User: The target is a DUF1653 domain-containing protein from Clostridia.

Target sequence: MSRRRPKDGEIYTHFKGKQYKVLHIAVNTETEEELVIYEALYDGHGIYARPLEMFLSPVDRRKYPDVLQEYRFELTGYAAPAEPAEEEQPVKEEVPLIIRFLDLESNEEKIKFLQRHRAELNRQFLSAAAESLGYTETGKTVEMQYEGVVNCLRMKIKYETGRLR

Starting binder: MESPEELMKRMRELLIEAYKISGGDDSELFLKFVAKYEKAKQLFRKANEEVSEEFYKKLMEEMKEVLEEMEEELESQ

Computed backbone of the complex, before any changes:
Amino acid sequence: MSRRRPKDGEIYTHFKGKQYKVLHIAVNTETEEELVIYEALYDGHGIYARPLEMFLSPVDRRKYPDVLQEYRFELTGYAAPAEPAEEEQPVKEEVPLIIRFLDLESNEEKIKFLQRHRAELNRQFLSAAAESLGYTETGKTVEMQYEGVVNCLRMKIKYETGRLR
Amino acid sequence: MESPEELMKRMRELLIEAYKISGGDDSELFLKFVAKYEKAKQLFRKANEEVSEEFYKKLMEEMKEVLEEMEEELESQ
């Protein structure tokens, strides 16, 4: 007897006590296996995947005879669906930050954007920004990546200004 | 449907789709699409300059090729 499929926004408690929020069920395109995608509700809110049948499986009583929970994950709550849980919608935050950066027409606007959003920049963003500039990144830290991207933009602006010759 | 502006709009939609599929800014799929989108922007800027009709058609063909490459890559995901 298979259990009901988890729904987006449902909160499950793992038999070891930690809680997780179901985000989606995805299909692995290589294996055609369904995966439950869920977020830890502790510490850093890690995102994990587990085959649907494993997510729905019972606790192994031979390994864990004292666990009261029948299944590895049991439904214990409901978080609002992604629409309400995604915050009230600051319009400008619906478009990913990297897409907003790529939409800027001038290199000067790109530098101002980077300075304005400095605290929100991470390695992932800066790698994509470097790719967009044709810049081969060598920095090992976010700070080095940032400096490299900004310097690349300054060089491009200098070329544009010098071209007035 | 075939204006340079419509092609760029379509490619931007595909870039956003690649971002959603990839789960992040630095995925191989997204970075590949970033490179293609930047190439398309260069072609778009050249197409908006005063150029010969023959060169304009060549630029439009190159933009359509970029769009098709993006579409094919997404369909293979």

All structures and binding effects discussed here are computed predictions, not laboratory measurements.

What does p.Arg12Val/p.Leu31Asn/p.Glu38Ser do to the strength of the complex?

Advisor: It is predicted to weaken it greatly, leaving no reliable pose. Valine cannot keep the salt bridge from Arg12, in the binder's first helix, to the target's Asp103. In the second helix, Leu31 rests against target Ala128 and Glu131, and Glu38 against Ser132. Polar asparagine and short serine may cover that surface poorly.

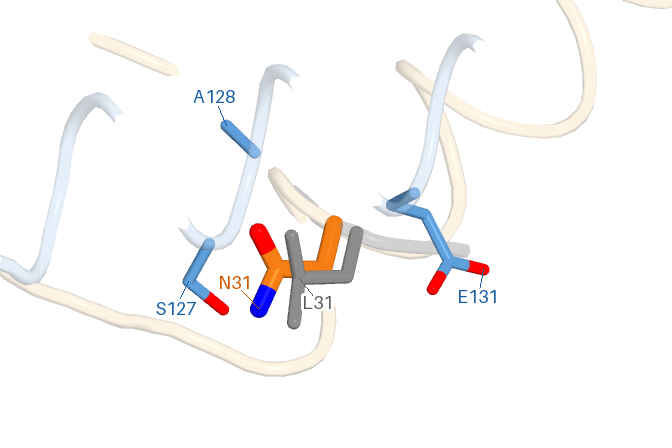
Replacement p.Leu31Asn near target Ser127, Ala128 and Glu131, with the old side chain gray, the new one orange and target residues blue. Here and below, any dashes link polar atoms that lie close in one sampled model; some don't hold up in repeat predictions, and the text doesn't count them.

User: Is p.Asp25Asn/p.Leu31Lys/p.Glu38Gln a weaker or stronger partner for the target?

Advisor: Weaker, the prediction suggests, and the binder shifts. Asp25, in the loop between its helices, touches target Ile98, Gln124 and Phe125 and hydrogen-bonds to the Phe125 backbone; asparagine reaches only Gln124. Lys31 trades packing on target Ala128 for a hydrogen bond to Ser127, perhaps a poor exchange. Gln38 still meets target Ser132.

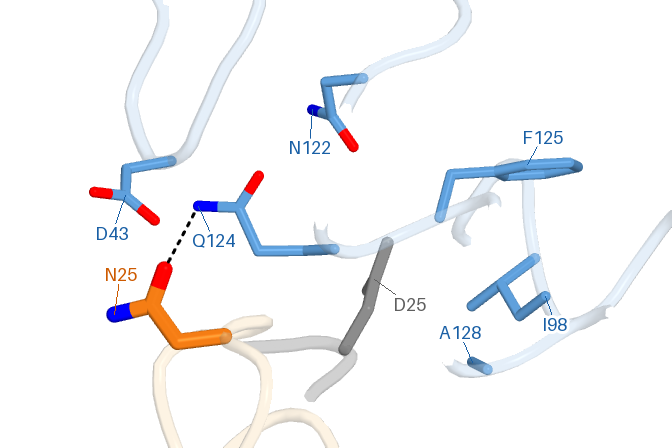
Replacement p.Asp25Asn beside target Ile98, Gln124 and Phe125.

User: Is p.Asp25Ser/p.Phe30Arg/p.Val34Ala predicted to be the better binder here?

Advisor: No, predicted far worse. Phe30, in the second helix, covers the target's nonpolar Ile98, Ile99 and Ala128, whereas charged arginine finds no lasting contact. Ala34 keeps target Leu102 and gains Ala128 but loses Glu131 and Ser132, and Ser25 only grazes Gln124. The binder repositions and picks up other contacts, which apparently cannot compensate.

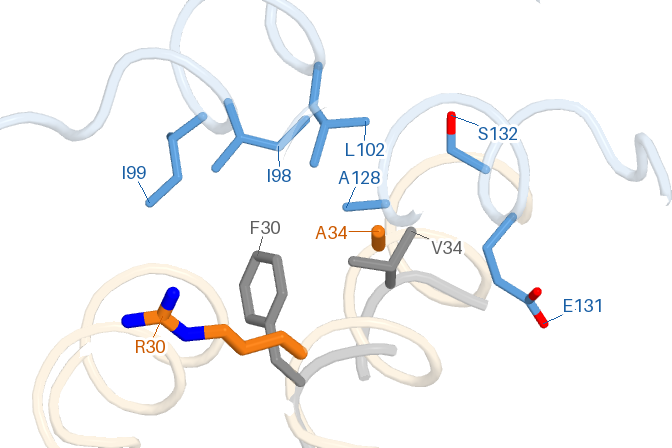
Replacements p.Val34Ala and p.Phe30Arg with target Ile98, Ile99, Leu102 and Ala128.

User: How does p.Leu15Ile/p.Tyr19Trp/p.Leu31Phe/p.Lys41Arg affect the complex?

Advisor: It sharply weakens predicted binding, and the binder's placement becomes uncertain. In the first helix, Leu15 contacts target Ile99, and Tyr19 contacts Pro96 and Ile98. In the second, Lys41 hydrogen-bonds to the target's Leu102 backbone. These replacements and the one at Leu31 broadly preserve chemistry, so altered shape or bulk may be responsible.

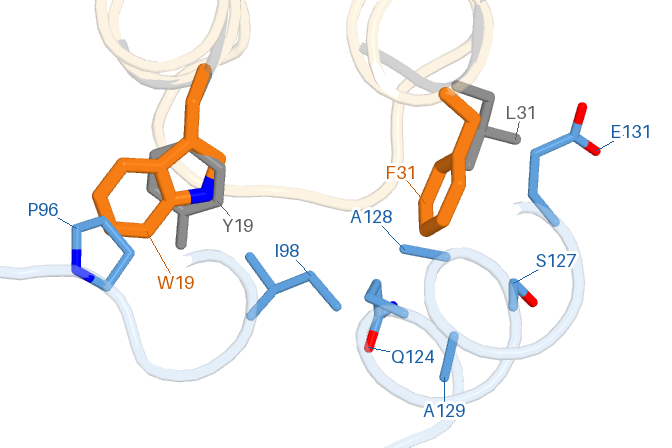
Replacements p.Tyr19Trp and p.Leu31Phe, overlaid on the parent pose, near target Pro96, Ile98, Ala128 and Glu131.

User: Does p.Met11Ile/p.Ile16Met/p.Asp25Gln/p.Lys32Leu make a weaker or stronger partner?

Advisor: Stronger, by prediction, so it becomes the parent sequence. Flexible Met16, in the first helix, keeps isoleucine's contact with target Ile99 and also reaches Pro96. Gln25 retains target Ile98 and Gln124 but gives up Phe125. Binder positions 11 and 32 have no lasting target contact before or after.

Elsewhere, binder Tyr37 now lies against target Leu102 and hydrogen-bonds to Asp103, while Phe30 loses target Ile99. Wider nonpolar coverage may help, but no replacement can be credited alone.

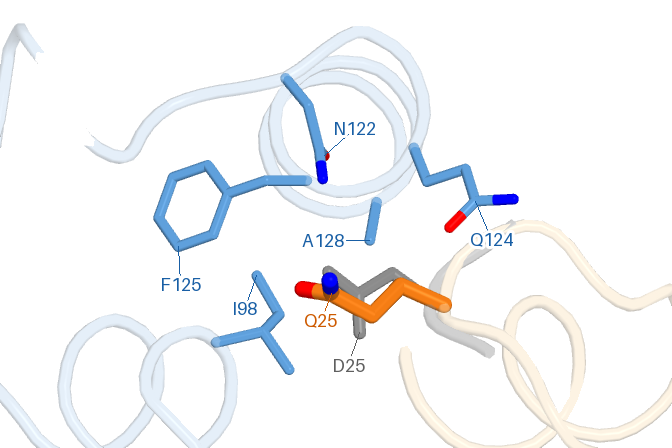
Replacement p.Asp25Gln beside target Ile98, Gln124 and Phe125.

User: Is p.Arg12Leu/p.Asp26Glu/p.Leu31Tyr expected to bind better than this parent sequence?

Advisor: No, expected to be much worse, with no dependable pose. Leucine removes the charge that pairs Arg12 with target Asp103. The binder's loop residue Asp26 forms a salt bridge with target Arg123, which longer glutamate might misalign, and tyrosine may crowd Leu31's place against target Ala128.

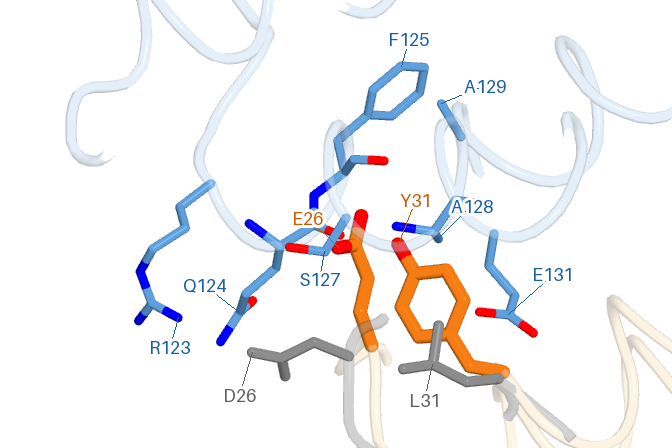
Replacements p.Leu31Tyr and p.Asp26Glu, overlaid on the parent pose, near target Arg123, Ala128 and Glu131.

User: What does p.Gln25Arg/p.Asp26Tyr/p.Leu31Ile do to the strength of the complex?

Advisor: It weakens the modelled complex. Tyr26 spreads over target Ile98, Gln124, Phe125 and Ala128 but forfeits the Arg123 salt bridge, and Arg25 loses steady contact. Ile31 keeps leucine's partners. The binder shifts, with Phe30 leaving target Ala128 and Val34 leaving Glu131. A ring that adds local contacts may thus disturb the wider fit.

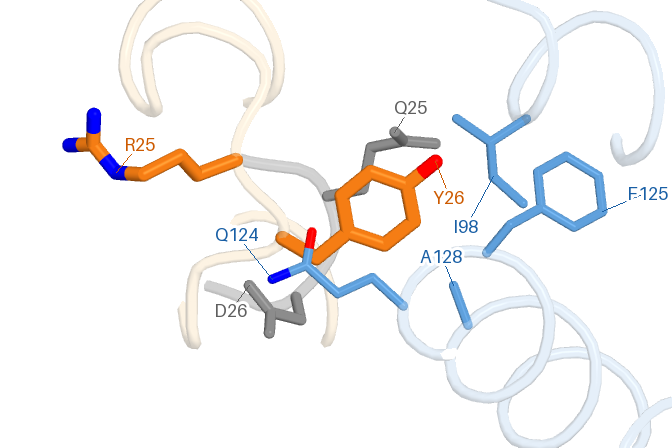
Replacements p.Asp26Tyr and p.Gln25Arg near target Ile98, Gln124 and Phe125, with the old binder overlaid on the new pose.

User: Is p.Leu15Phe/p.Gln25Phe/p.Val34Ala a weaker or stronger partner?

Advisor: Much weaker, it appears from the prediction, which yields no trustworthy arrangement. Rigid rings replace Leu15, against target Ile99, and Gln25, against Ile98 and Gln124. Alanine meanwhile shrinks Val34, which sits on target Leu102, Glu131 and Ser132. Crowding in one place and a gap in another could explain it.

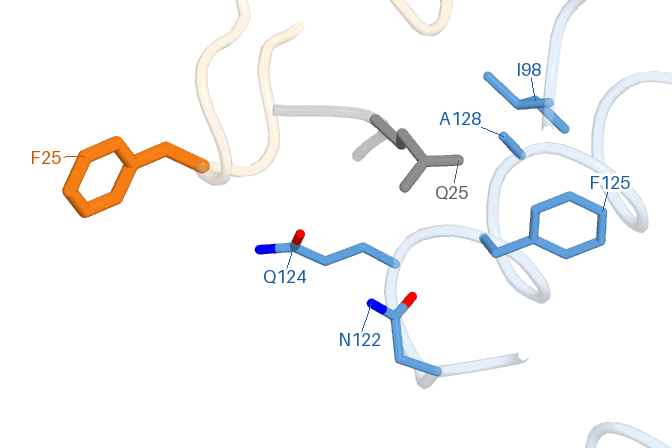
Replacement p.Gln25Phe, overlaid on the parent pose, beside target Ile98, Gln124 and Phe125.

User: Is p.Val34Phe/p.Ala35Glu/p.Lys41Arg predicted to be the better binder?

Advisor: No, predicted far worse, without a credible pose. All three lie in the binder's second helix. Phenylalanine may overfill valine's space by target Leu102, and arginine may not reproduce Lys41's backbone hydrogen bond. Ala35 just brushes target Glu131, so glutamate there would bring two negative charges together.

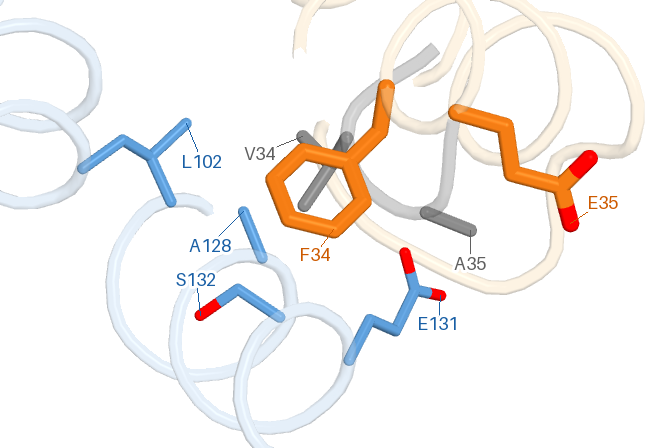
Replacements p.Val34Phe and p.Ala35Glu with target Leu102, Glu131 and Ser132.

User: How does p.Asp26Asn/p.Ala35Arg/p.Lys36Leu affect the complex?

Advisor: It strengthens predicted binding and becomes the parent sequence. Arg35 reaches target Glu131 and forms a salt bridge, consistent with that site preferring positive charge. Asn26 exchanges the salt bridge to target Arg123 for a hydrogen bond to the Gln124 backbone. Binder position 36 makes no steady target contact either way.

The binder's Gly24 backbone also bonds to target Gln124, Glu38 pairs with Lys110, and Phe30 regains Ile99. Although Phe30 loses target Ala128 and Val34 loses Glu131, the new polar links plausibly outweigh that. Individual contributions remain unresolved.

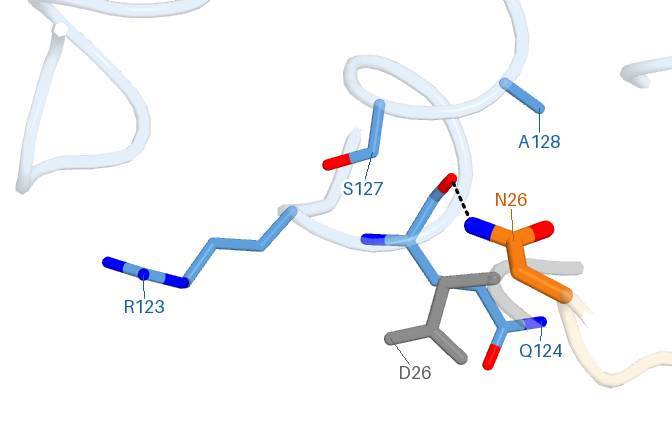
Replacement p.Asp26Asn beside target Arg123 and Gln124.

User: Does p.Arg12Met/p.Asn26Ala/p.Leu31Lys/p.Arg45Pro make a weaker or stronger partner?

Advisor: Far weaker, as modelled, and the pose moves. Met12 still touches target Asp103 but cannot form a salt bridge. Ala26 and Gly24 lose their hydrogen bonds to target Gln124, though Gln25 gains one. Lys31 again swaps target Ala128 for Ser127. Proline removes Arg45's faint contact with target Glu105 and may distort the second helix.

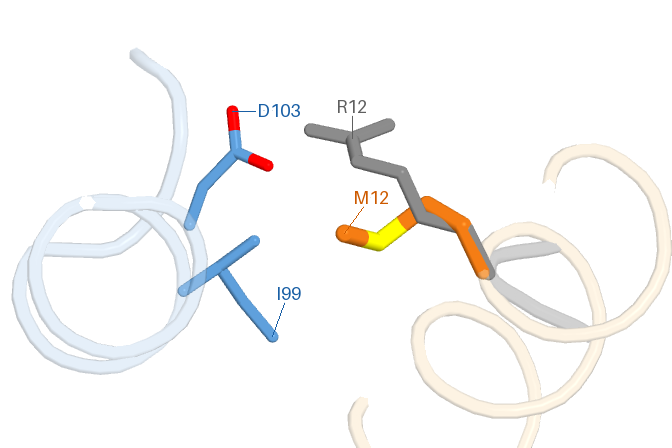
Replacement p.Arg12Met near target Ile99 and Asp103, with the old binder overlaid on the new pose.

User: Is p.Leu15Phe/p.Tyr19Asp/p.Lys41Tyr/p.Arg45Lys expected to be the better binder?

Advisor: No, expected to be much worse. Small, charged Asp19 loses target Ile98 and scarcely reaches Pro96. Tyr41 bonds to the target's Asp103 backbone in place of lysine's bonds to Leu102 and Leu104. Phe15 adds target Leu102 and Lys45 bonds to the Glu105 backbone, but Phe30 loses Ile99 and Val34 loses Leu102. Poorer nonpolar packing probably contributes.

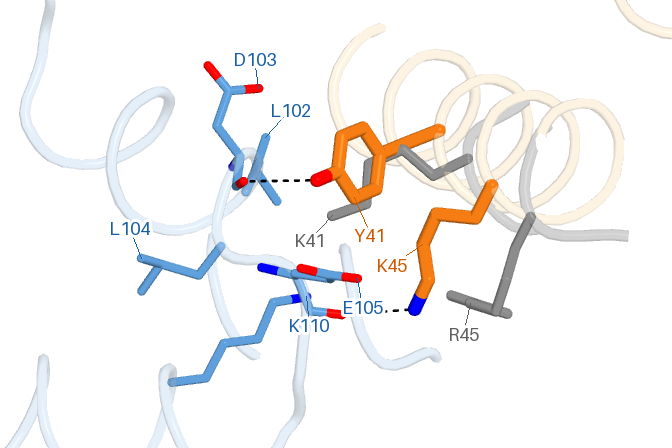
Replacements p.Lys41Tyr and p.Arg45Lys with target Leu102, Asp103, Leu104 and Glu105.

User: What does p.Leu15Gln/p.Gln25Met/p.Phe30Leu/p.Tyr37Trp do to the strength of the complex?

Advisor: Predicted strength falls steeply, and no convincing pose emerges. Gln15 puts a polar group by target Ile99, Leu30 offers Ile98 and Ile99 less surface than phenylalanine, and Trp37 lacks tyrosine's hydroxyl for bonding to Asp103. Gln25 hardly touches target Gln124 in this parent sequence, so the contacts say little about methionine there.

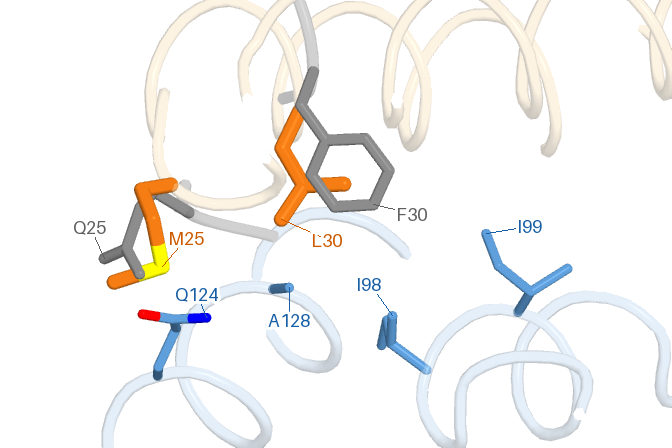
Replacements p.Phe30Leu and p.Gln25Met, overlaid on the parent pose, near target Ile98, Ile99 and Gln124.

User: Is p.Leu31Val/p.Tyr37Val/p.Glu38Ala/p.Lys41Leu a weaker or stronger partner?

Advisor: Much weaker, the prediction indicates, with placement unresolved. These nonpolar side chains cannot supply Tyr37's hydrogen bond to target Asp103, Glu38's salt bridge to Lys110, or Lys41's bonds to the target backbone. Val31 also has less reach toward target Ala128. Removing the like charge near target Lys110 apparently does not offset this.

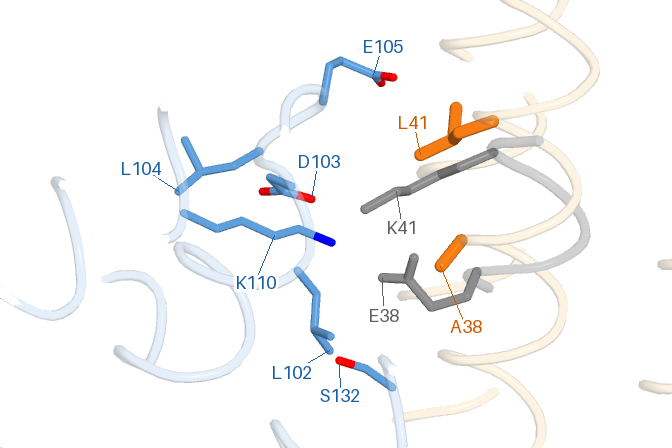
Replacements p.Lys41Leu and p.Glu38Ala, overlaid on the parent pose, near target Leu102, Leu104, Lys110 and Ser132.

User: Is p.Gly24Ala/p.Arg35Asn/p.Tyr37Gln/p.Lys41Glu predicted to be the better binder here?

Advisor: No, predicted far worse, with no reliable pose. Glu41 might complement target Lys110, but it cannot donate hydrogen bonds to backbone carbonyls as lysine can. Asn35 cannot form the salt bridge to target Glu131, and Gln37 removes the ring lying on Leu102. Ala24 may restrict the loop where it bonds to target Gln124.

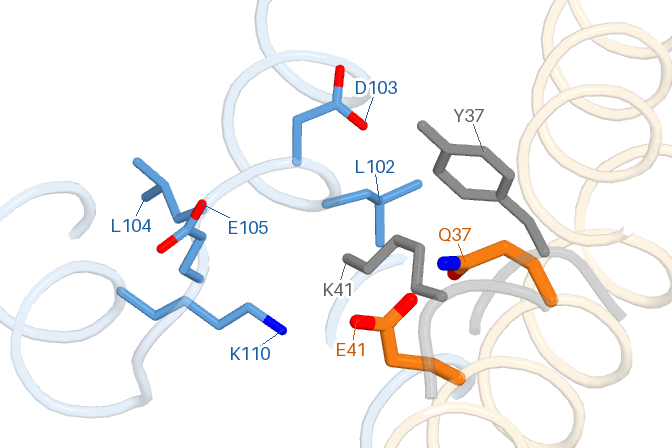
Replacements p.Lys41Glu and p.Tyr37Gln with target Leu102, Asp103, Leu104 and Lys110.

User: Which design is best overall, and what does this target want from a binder?

Advisor: The best carries p.Met11Ile/p.Ile16Met/p.Asp25Gln/p.Asp26Asn/p.Lys32Leu/p.Ala35Arg/p.Lys36Leu. It is predicted to bind far better than the start, with a confidently modelled interface.

Final sequence: MESPEELMKRIRELLMEAYKISGGQNSELFLLFVRLYEKAKQLFRKANEEVSEEFYKKLMEEMKEVLEEMEEELESQ

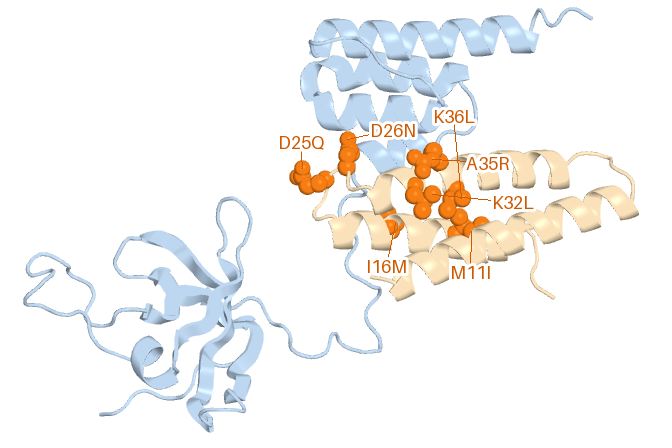
The final complex, with the target pale blue, the binder pale orange and side chains that differ from the start as orange spheres.

The predictions favor close nonpolar packing on the target's Pro96, Ile98, Ile99, Leu102 and Ala128. The binder supplies this through aliphatic Leu15, Met16, Leu31 and Val34 and aromatic Tyr19, Phe30 and Tyr37.

Around that patch, they favor matched charges: binder Arg12 with target Asp103, Arg35 with Glu131, and Glu38 with Lys110. Hydrogen bonds complete the rim, from binder Tyr37 to target Asp103, from Lys41 to the Leu102 and Leu104 backbone, and between the Gly24 and Asn26 loop and target Gln124.

Every trial replaces several residues, so single-position preferences are inferences. With that caution, the predictions argue against polar or charged side chains at binder positions 15, 19 and 30, resizing Val34, and removing the charge at 12 or placing a negative one at 35. They also favor leaving Leu31 and Lys41 alone, since every variant altering either is predicted to bind worse, even when the chemistry is similar.